The target is a bacterial 2,3,4,5-tetrahydropyridine-2,6-dicarboxylate N-acetyltransferase.

Target sequence: MIQSLGSHCPSIDPTAFVAENATLVGKVSVGPGASVWYGAVLRADLAAIQVGAGSNIQDNCVLHLDEGMPCLVGEGVTVGHGAILHGCTIEDNCLIGMGAILLNGAVIGRDSMVGAGALITQNTVIPAGSLVLGSPAKVKRMLTPEEVESIRRSAQEYRQMAALHQVGK

Starting minibinder: SREELIELMREVLDALEELVPSAAPGAKKRLKNILKIAKNDEELRALAETYLRAAERILIANGVSKERARRIYEEFRAKLDRLRQ

Every structure and binding outcome here comes from computation, and none has been measured.

## Trial 1

A23S is predicted to leave binding about the same. The binder's Ala23, in helix 2, only grazes Gly68 in a target loop, and serine does likewise. Small contacts come and go elsewhere, but the added hydroxyl seems to matter little at this edge of the interface. The starting design remains the current lead.

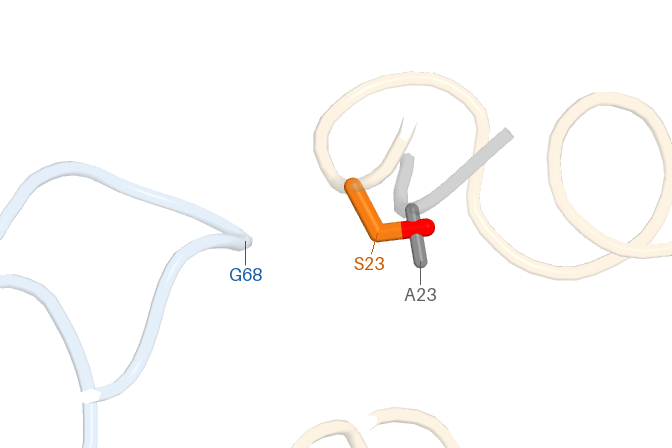
A23S beside target Gly68, with the old side chain in gray, the new one in orange and the target's residues in blue. Only one of the repeated predictions is pictured each time, with dashes for its possible hydrogen bonds; a bond that most other predictions lack is treated as absent in the text.

## Trial 2

I34L/I58V is expected to hurt binding. Leucine at binder position 34, in helix 2, rests against target Val125 as isoleucine did. Valine at 58, in helix 3, stays at the fringe of target Leu72. Both replacements keep their hydrophobic character and their partners, so the contacts do not explain the decline. Neither is kept.

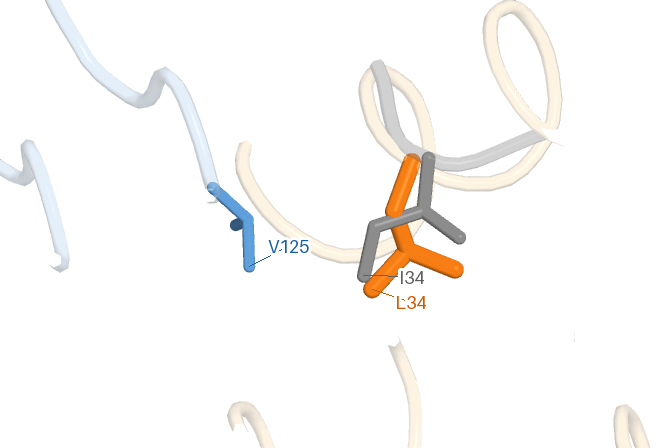
I34L next to target Val125.

## Trial 3

K29F/R53K/R57F/A61K is predicted to impair binding severely. The variant has no reliable placement on the target, so only the old contacts offer clues. In the current lead, Lys29 lies against target Asn123, Arg53 against Glu91, and Ala61 against Pro70 and Leu72, while Arg57 forms salt bridges with Glu91 and Asp92. Phenylalanine cannot pair with those acids, and lysine brings length and charge to a nonpolar spot that held a methyl group. Either could contribute, and the whole set is dropped.

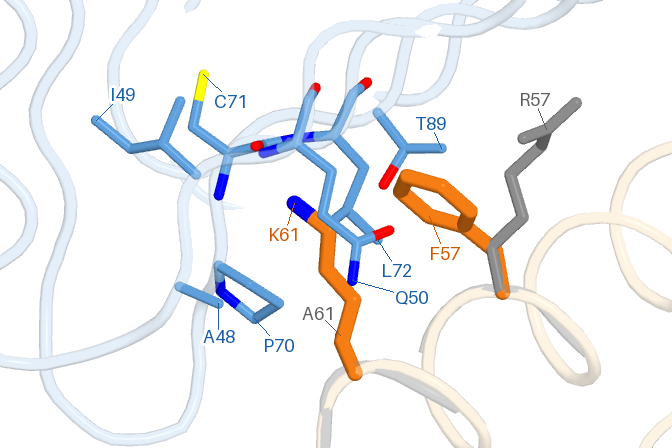
R57F and A61K, with the variant laid onto the earlier design's pose, near target Gln50, Pro70, Leu72 and Thr89.

## Trial 4

N33Y/A54M/R57H/N62Q is expected to hurt binding greatly. The binder's Asn33 hydrogen-bonds to the backbone of target Asn123, whereas tyrosine lies along Asn123, Thr124 and Val125 without that bond. Met54 keeps alanine's contact with target Val107 and adds a backbone hydrogen bond to Glu91. His57 trades the salt bridges for contact with target Leu72 and Thr89, and Gln62 stays peripheral.

The binder's Ala61 also loses its contact with target Pro70, so the added bulk may be shifting helix 3. Despite the new contacts, the current lead stands.

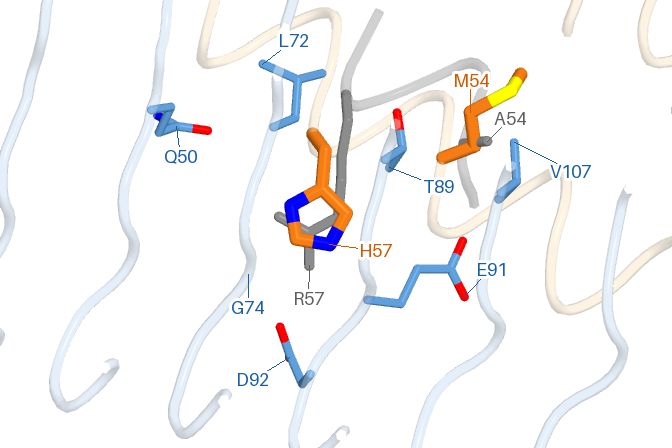
R57H and A54M among target Leu72, Thr89, Glu91, Asp92 and Val107.

## Trial 5

A large loss of binding is predicted for A54Y/R57V, and no dependable complex emerges. The binder's Ala54 sits against target Val107, where a tyrosine ring may not fit. Valine at 57 removes the charge facing target Glu91 and Asp92, and its branched side chain suits a helix less well than arginine. The two effects cannot be separated, and both replacements are discarded.

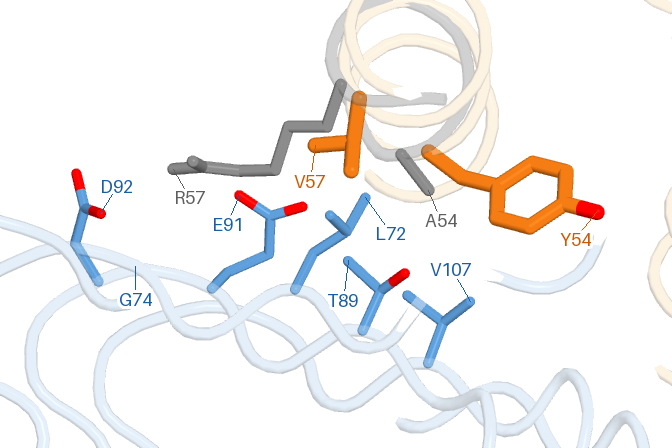
R57V and A54Y, with the variant superimposed on the earlier design's pose, near target Glu91, Asp92 and Val107.

## Trial 6

I34M/I37K/L47V/R57Y is predicted to impair binding sharply, leaving the binder's position uncertain. In the current lead, Ile34 and Leu47 both touch target Val125, Leu47 also meets Pro127, and Ile37 is just within reach of Val125. Reshaping this hydrophobic cluster and placing a charge beside it may loosen it, while tyrosine at 57 gives up the pairing with the target's acids. None of these replacements carries forward.

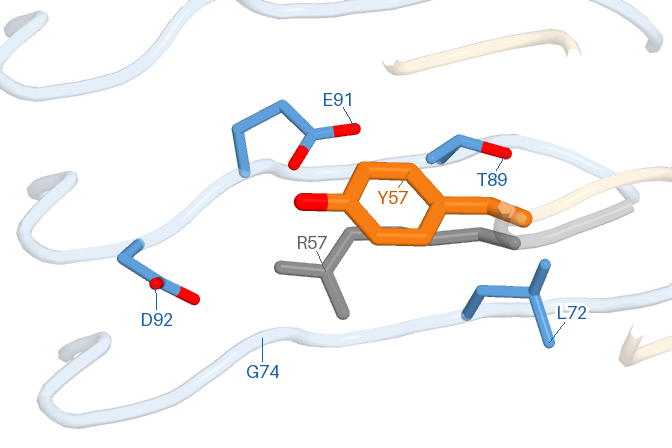
R57Y, with the variant laid onto the earlier design's pose, near target Leu72, Thr89, Glu91 and Asp92.

## Trial 7

T50V is predicted to improve binding. The binder's Thr50, in helix 3, lies against target Val107 and Val125. Valine keeps these contacts and extends them to Gly109 and Pro127. The two side chains have nearly the same shape, with a methyl replacing the hydroxyl, so the gain probably comes from matching a nonpolar patch without needing extra room. This variant becomes the current lead.

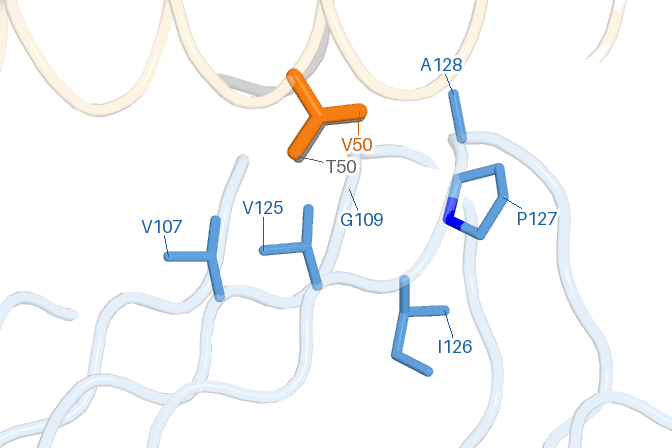
T50V against target Val107, Gly109, Val125 and Pro127.

## Trial 8

R30N/V50L is expected to hurt binding badly, and its docking is unresolved. The binder's Arg30, in helix 2, hydrogen-bonds to the backbone of target Gly105 and lies against Asn123 and Val125. Asparagine may be too short to do the same. Leucine stays hydrophobic but could overfill the space that Val50 occupies near target Val107 and Val125. The current lead keeps Arg30 and Val50.

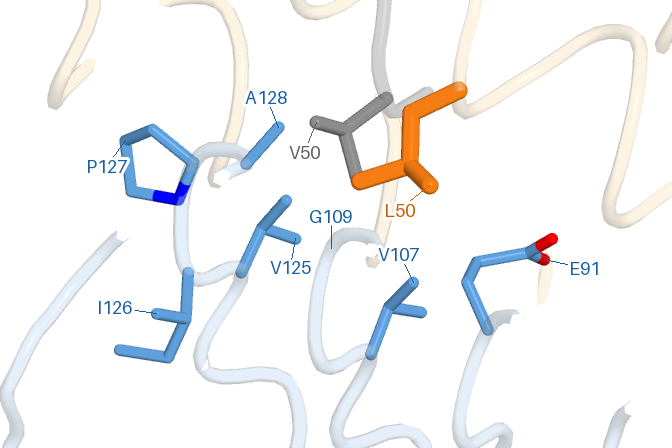
V50L beside target Val107, Gly109, Val125 and Pro127.

## Trial 9

K29G/R57K is expected to help binding. Glycine at 29 gives up most of lysine's contact with target Asn123. Lysine at 57 loses arginine's salt bridges to Glu91 and Asp92 and only brushes target Leu72, Thr89 and Glu91. Meanwhile, the binder's Arg30 settles against Gly105 and its Asn33 against Asn123.

Removing the side chain at 29 may let helix 2 sit more snugly, although neither replacement is tested alone. The salt bridges from 57 are evidently dispensable in this setting, so their loss is a doubtful explanation for the earlier declines. Both replacements enter the current lead.

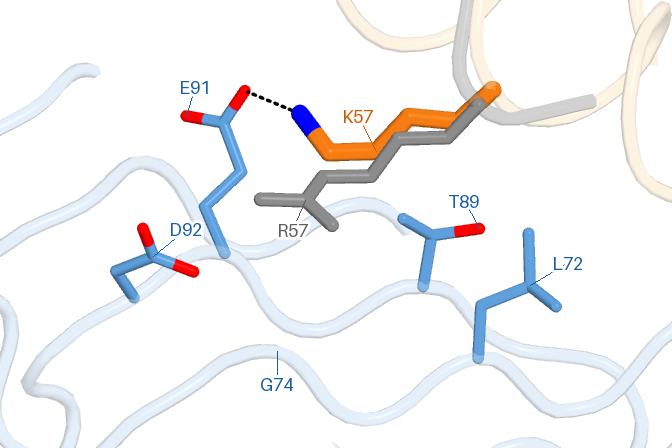
R57K near target Leu72, Thr89, Glu91 and Asp92.

## Trial 10

With R30Q/R53D/K57I/A61L, binding is predicted to be heavily impaired, and no trustworthy pose is found. Glutamine removes the arginine that bonds to target Gly105. The binder's Arg53 forms a salt bridge with target Glu91 in the current lead, so aspartate would put like charges near each other. Isoleucine replaces a lightly engaged lysine, and leucine may crowd target Pro70 and Leu72 where alanine fits. With several plausible causes, none can be singled out, and the current lead is unchanged.

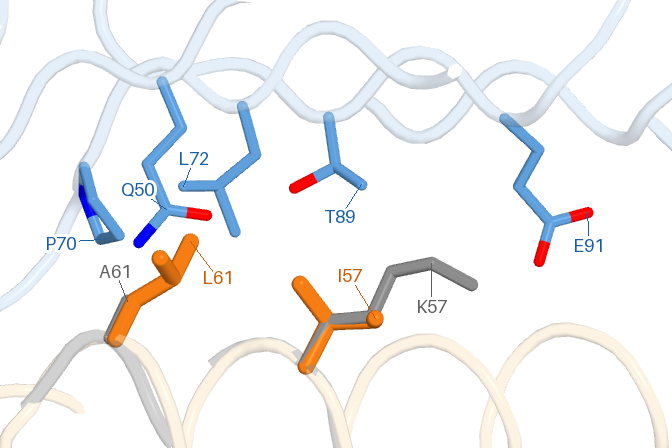
A61L and K57I, with the variant placed on the earlier design's pose, near target Pro70, Leu72, Thr89 and Glu91.

## Trial 11

S22K is expected neither to help nor to hurt appreciably. The binder's Ser22, in helix 2, touches target Glu67, and lysine reaches both Glu67 and Gly68. It forms no salt bridge despite the neighboring acid, and the extra contact seems to add little. Ser22 stays in the current lead.

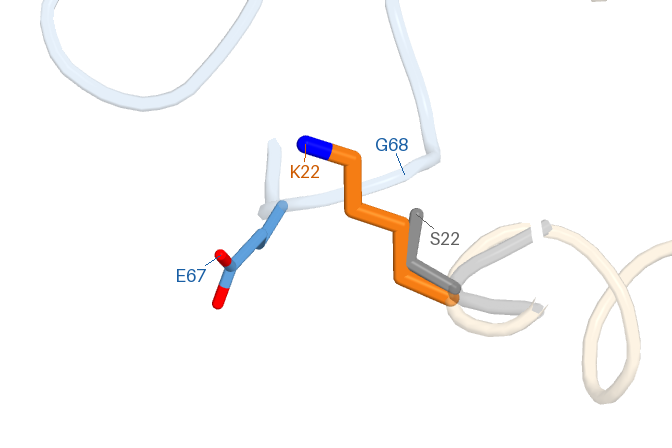
S22K beside target Glu67 and Gly68.

## Trial 12

L16V/S22K/N62E/E74D is predicted to improve binding. Binder positions 16, in helix 1, and 74, in helix 4, have no lasting contact with the target before or after. Lys22 rests on target Gly68, where serine touched Glu67. Glu62, in helix 3, also lies against Gly68, which asparagine only skimmed. Elsewhere, the binder's Ile58 gains contact with target Pro70 and its Asn33 with Thr124.

A closer fit along the Gly68 to Pro70 loop may account for the gain. S22K made no clear difference alone, so the other replacements or their combination probably matter. All four join the current lead.

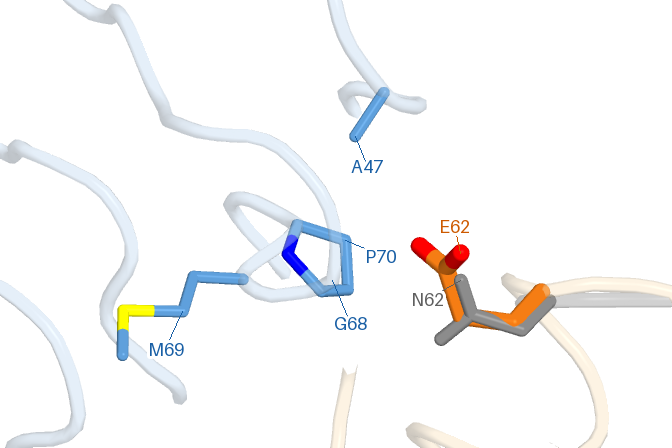
N62E near target Gly68, Met69 and Pro70.

## Trial 13

A23S/G26Q/L47F/I58T is expected to hurt binding. Ser23 now hydrogen-bonds to the backbone of target Gly68, and Gln26 reaches Met69 and Gly105, where glycine made little contact. Phe47 keeps leucine's partners, target Val125 and Pro127, and the binder's Lys22 gains a salt bridge with Glu67.

On the other hand, the smaller, more polar Thr58 loses isoleucine's contact with target Pro70. The binder's Asn33 also loses its contact with Thr124 and the hydrogen bond it makes to the Val125 backbone in the current lead. These losses may outweigh the additions, and the variant is set aside.

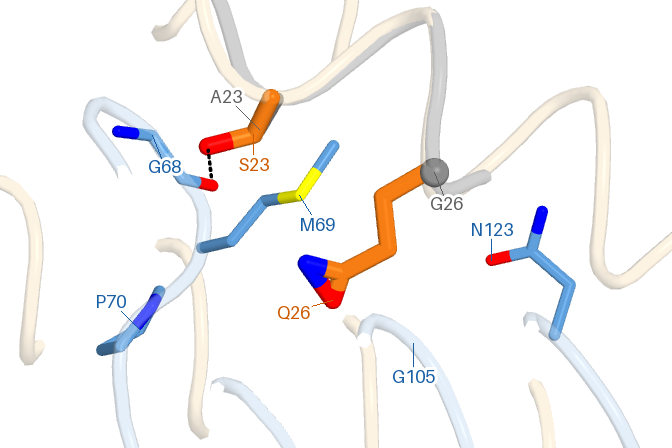
G26Q and A23S near target Gly68, Met69, Gly105 and Asn123.

## Trial 14

A23I/G29A/A54R/K57R is predicted to impair binding markedly. Ile23 and Ala29 make fuller contact with target Gly68 and Asn123, respectively. Arg54 keeps alanine's contact with Val107 and adds a hydrogen bond to Thr89, while Arg57 recovers a salt bridge with Glu91.

Yet the binder's Asn33 loses its hold on target Asn123, Thr124 and the Val125 backbone. The larger side chains may prop the binder away from that loop, though the responsible replacement is unknown. The current lead is retained.

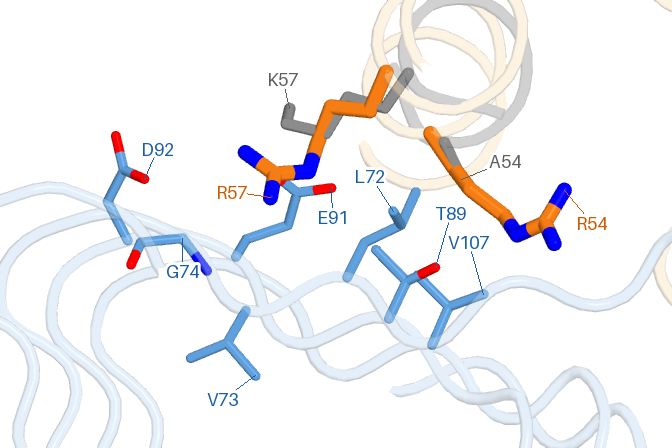
K57R and A54R among target Thr89, Glu91, Asp92 and Val107.

## Trial 15

For L47M, predicted binding is essentially unchanged. Methionine at this helix 3 position covers target Val125 and Pro127 just as leucine does. The site appears to accept either hydrophobic side chain, which are similar in size. The current lead keeps Leu47.

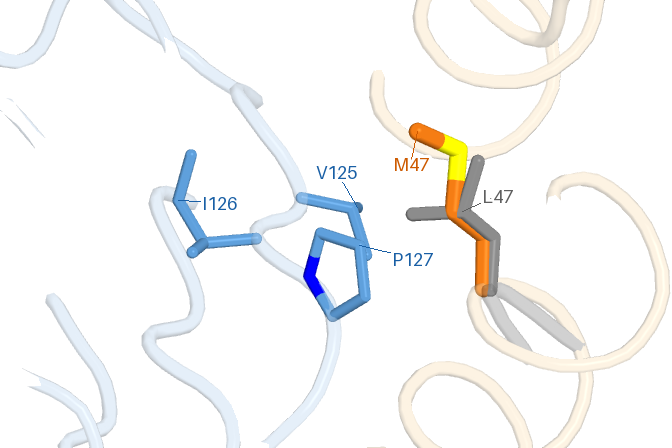
L47M against target Val125 and Pro127.

## Trial 16

R30V is expected to hurt binding greatly. Valine still touches target Gly105, Asn123 and Val125, but it cannot make arginine's hydrogen bond to the Gly105 backbone. The binder's Asn33 leaves Thr124 and shifts its hydrogen bond from the backbone of Val125 to that of Asn123, and its Glu62 loses contact with Gly68.

Because this is a lone replacement, the decline traces to position 30. Arginine's reach and hydrogen-bonding tip probably help seat the whole binder, and it stays in the current lead.

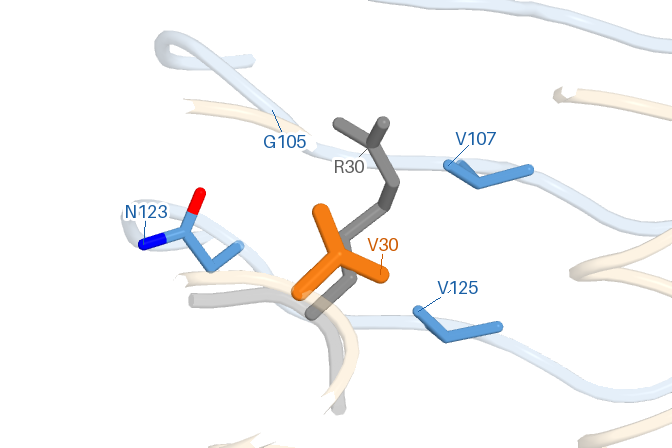
R30V near target Gly105, Asn123 and Val125.

## Trial 17

R30H/L47I/A61D/E62L is predicted to impair binding severely, with no convincing arrangement of the complex. Histidine lacks arginine's reach toward target Gly105, and aspartate would put a charge against the nonpolar Pro70 and Leu72. Isoleucine alters the shape presented to Val125 and Pro127, while leucine replaces the glutamate beside Gly68. The loss of Arg30 could be enough, though the others may contribute. The variant is not adopted.

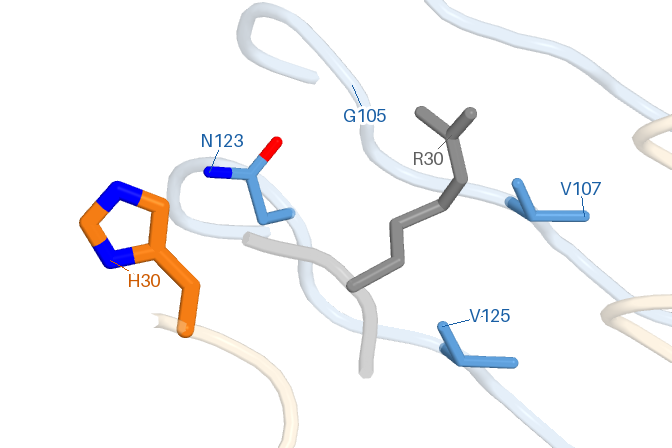
R30H, with the variant laid onto the earlier design's pose, near target Gly105, Asn123 and Val125.

## The resulting design

The best design is the one from trial 12, carrying L16V/S22K/K29G/T50V/R57K/N62E/E74D. It is predicted to bind far better than the starting design, and its interface is modelled with confidence.

Final sequence: SREELIELMREVLDAVEELVPKAAPGAKGRLKNILKIAKNDEELRALAEVYLRAAEKILIAEGVSKERARRIYDEFRAKLDRLRQ

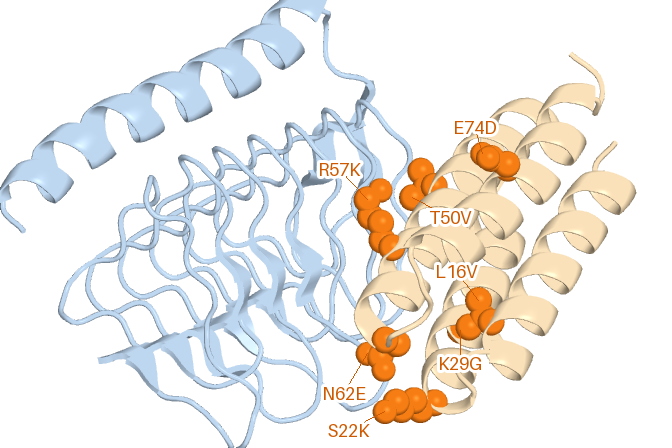
The whole final complex, with the target in pale blue, the binder in pale orange and the side chains that differ from the start as orange spheres.

## What the predictions favor

The predictions favor a close nonpolar fit over target Val107, Val125 and Pro127, supplied by the binder's Ile34, Leu47, Val50 and Ala54. Valine is preferred to threonine at 50, and methionine serves about as well as leucine at 47. Beside this patch, they favor Arg30 bonding to the backbone of target Gly105, with Asn33 held against the Asn123 to Val125 loop. Every variant lacking Arg30 fares far worse.

Toward target Gly68, Pro70 and Leu72, the preferred binder has Lys22, Glu62, a hydrophobic Ile58 and a small Ala61. Its Arg53 pairs with target Glu91, although it also lies near the like-charged Arg110. Gly29 and Lys57 are favored as a pair, with no salt bridge needed from 57.

The predictions argue against replacing Arg30, disturbing the contacts of Asn33, or adding bulk or charge at 54 and 61, though those last two positions are only changed alongside others. Extra hydrogen bonds and salt bridges offer no assurance of a predicted gain when they come at the expense of the existing fit.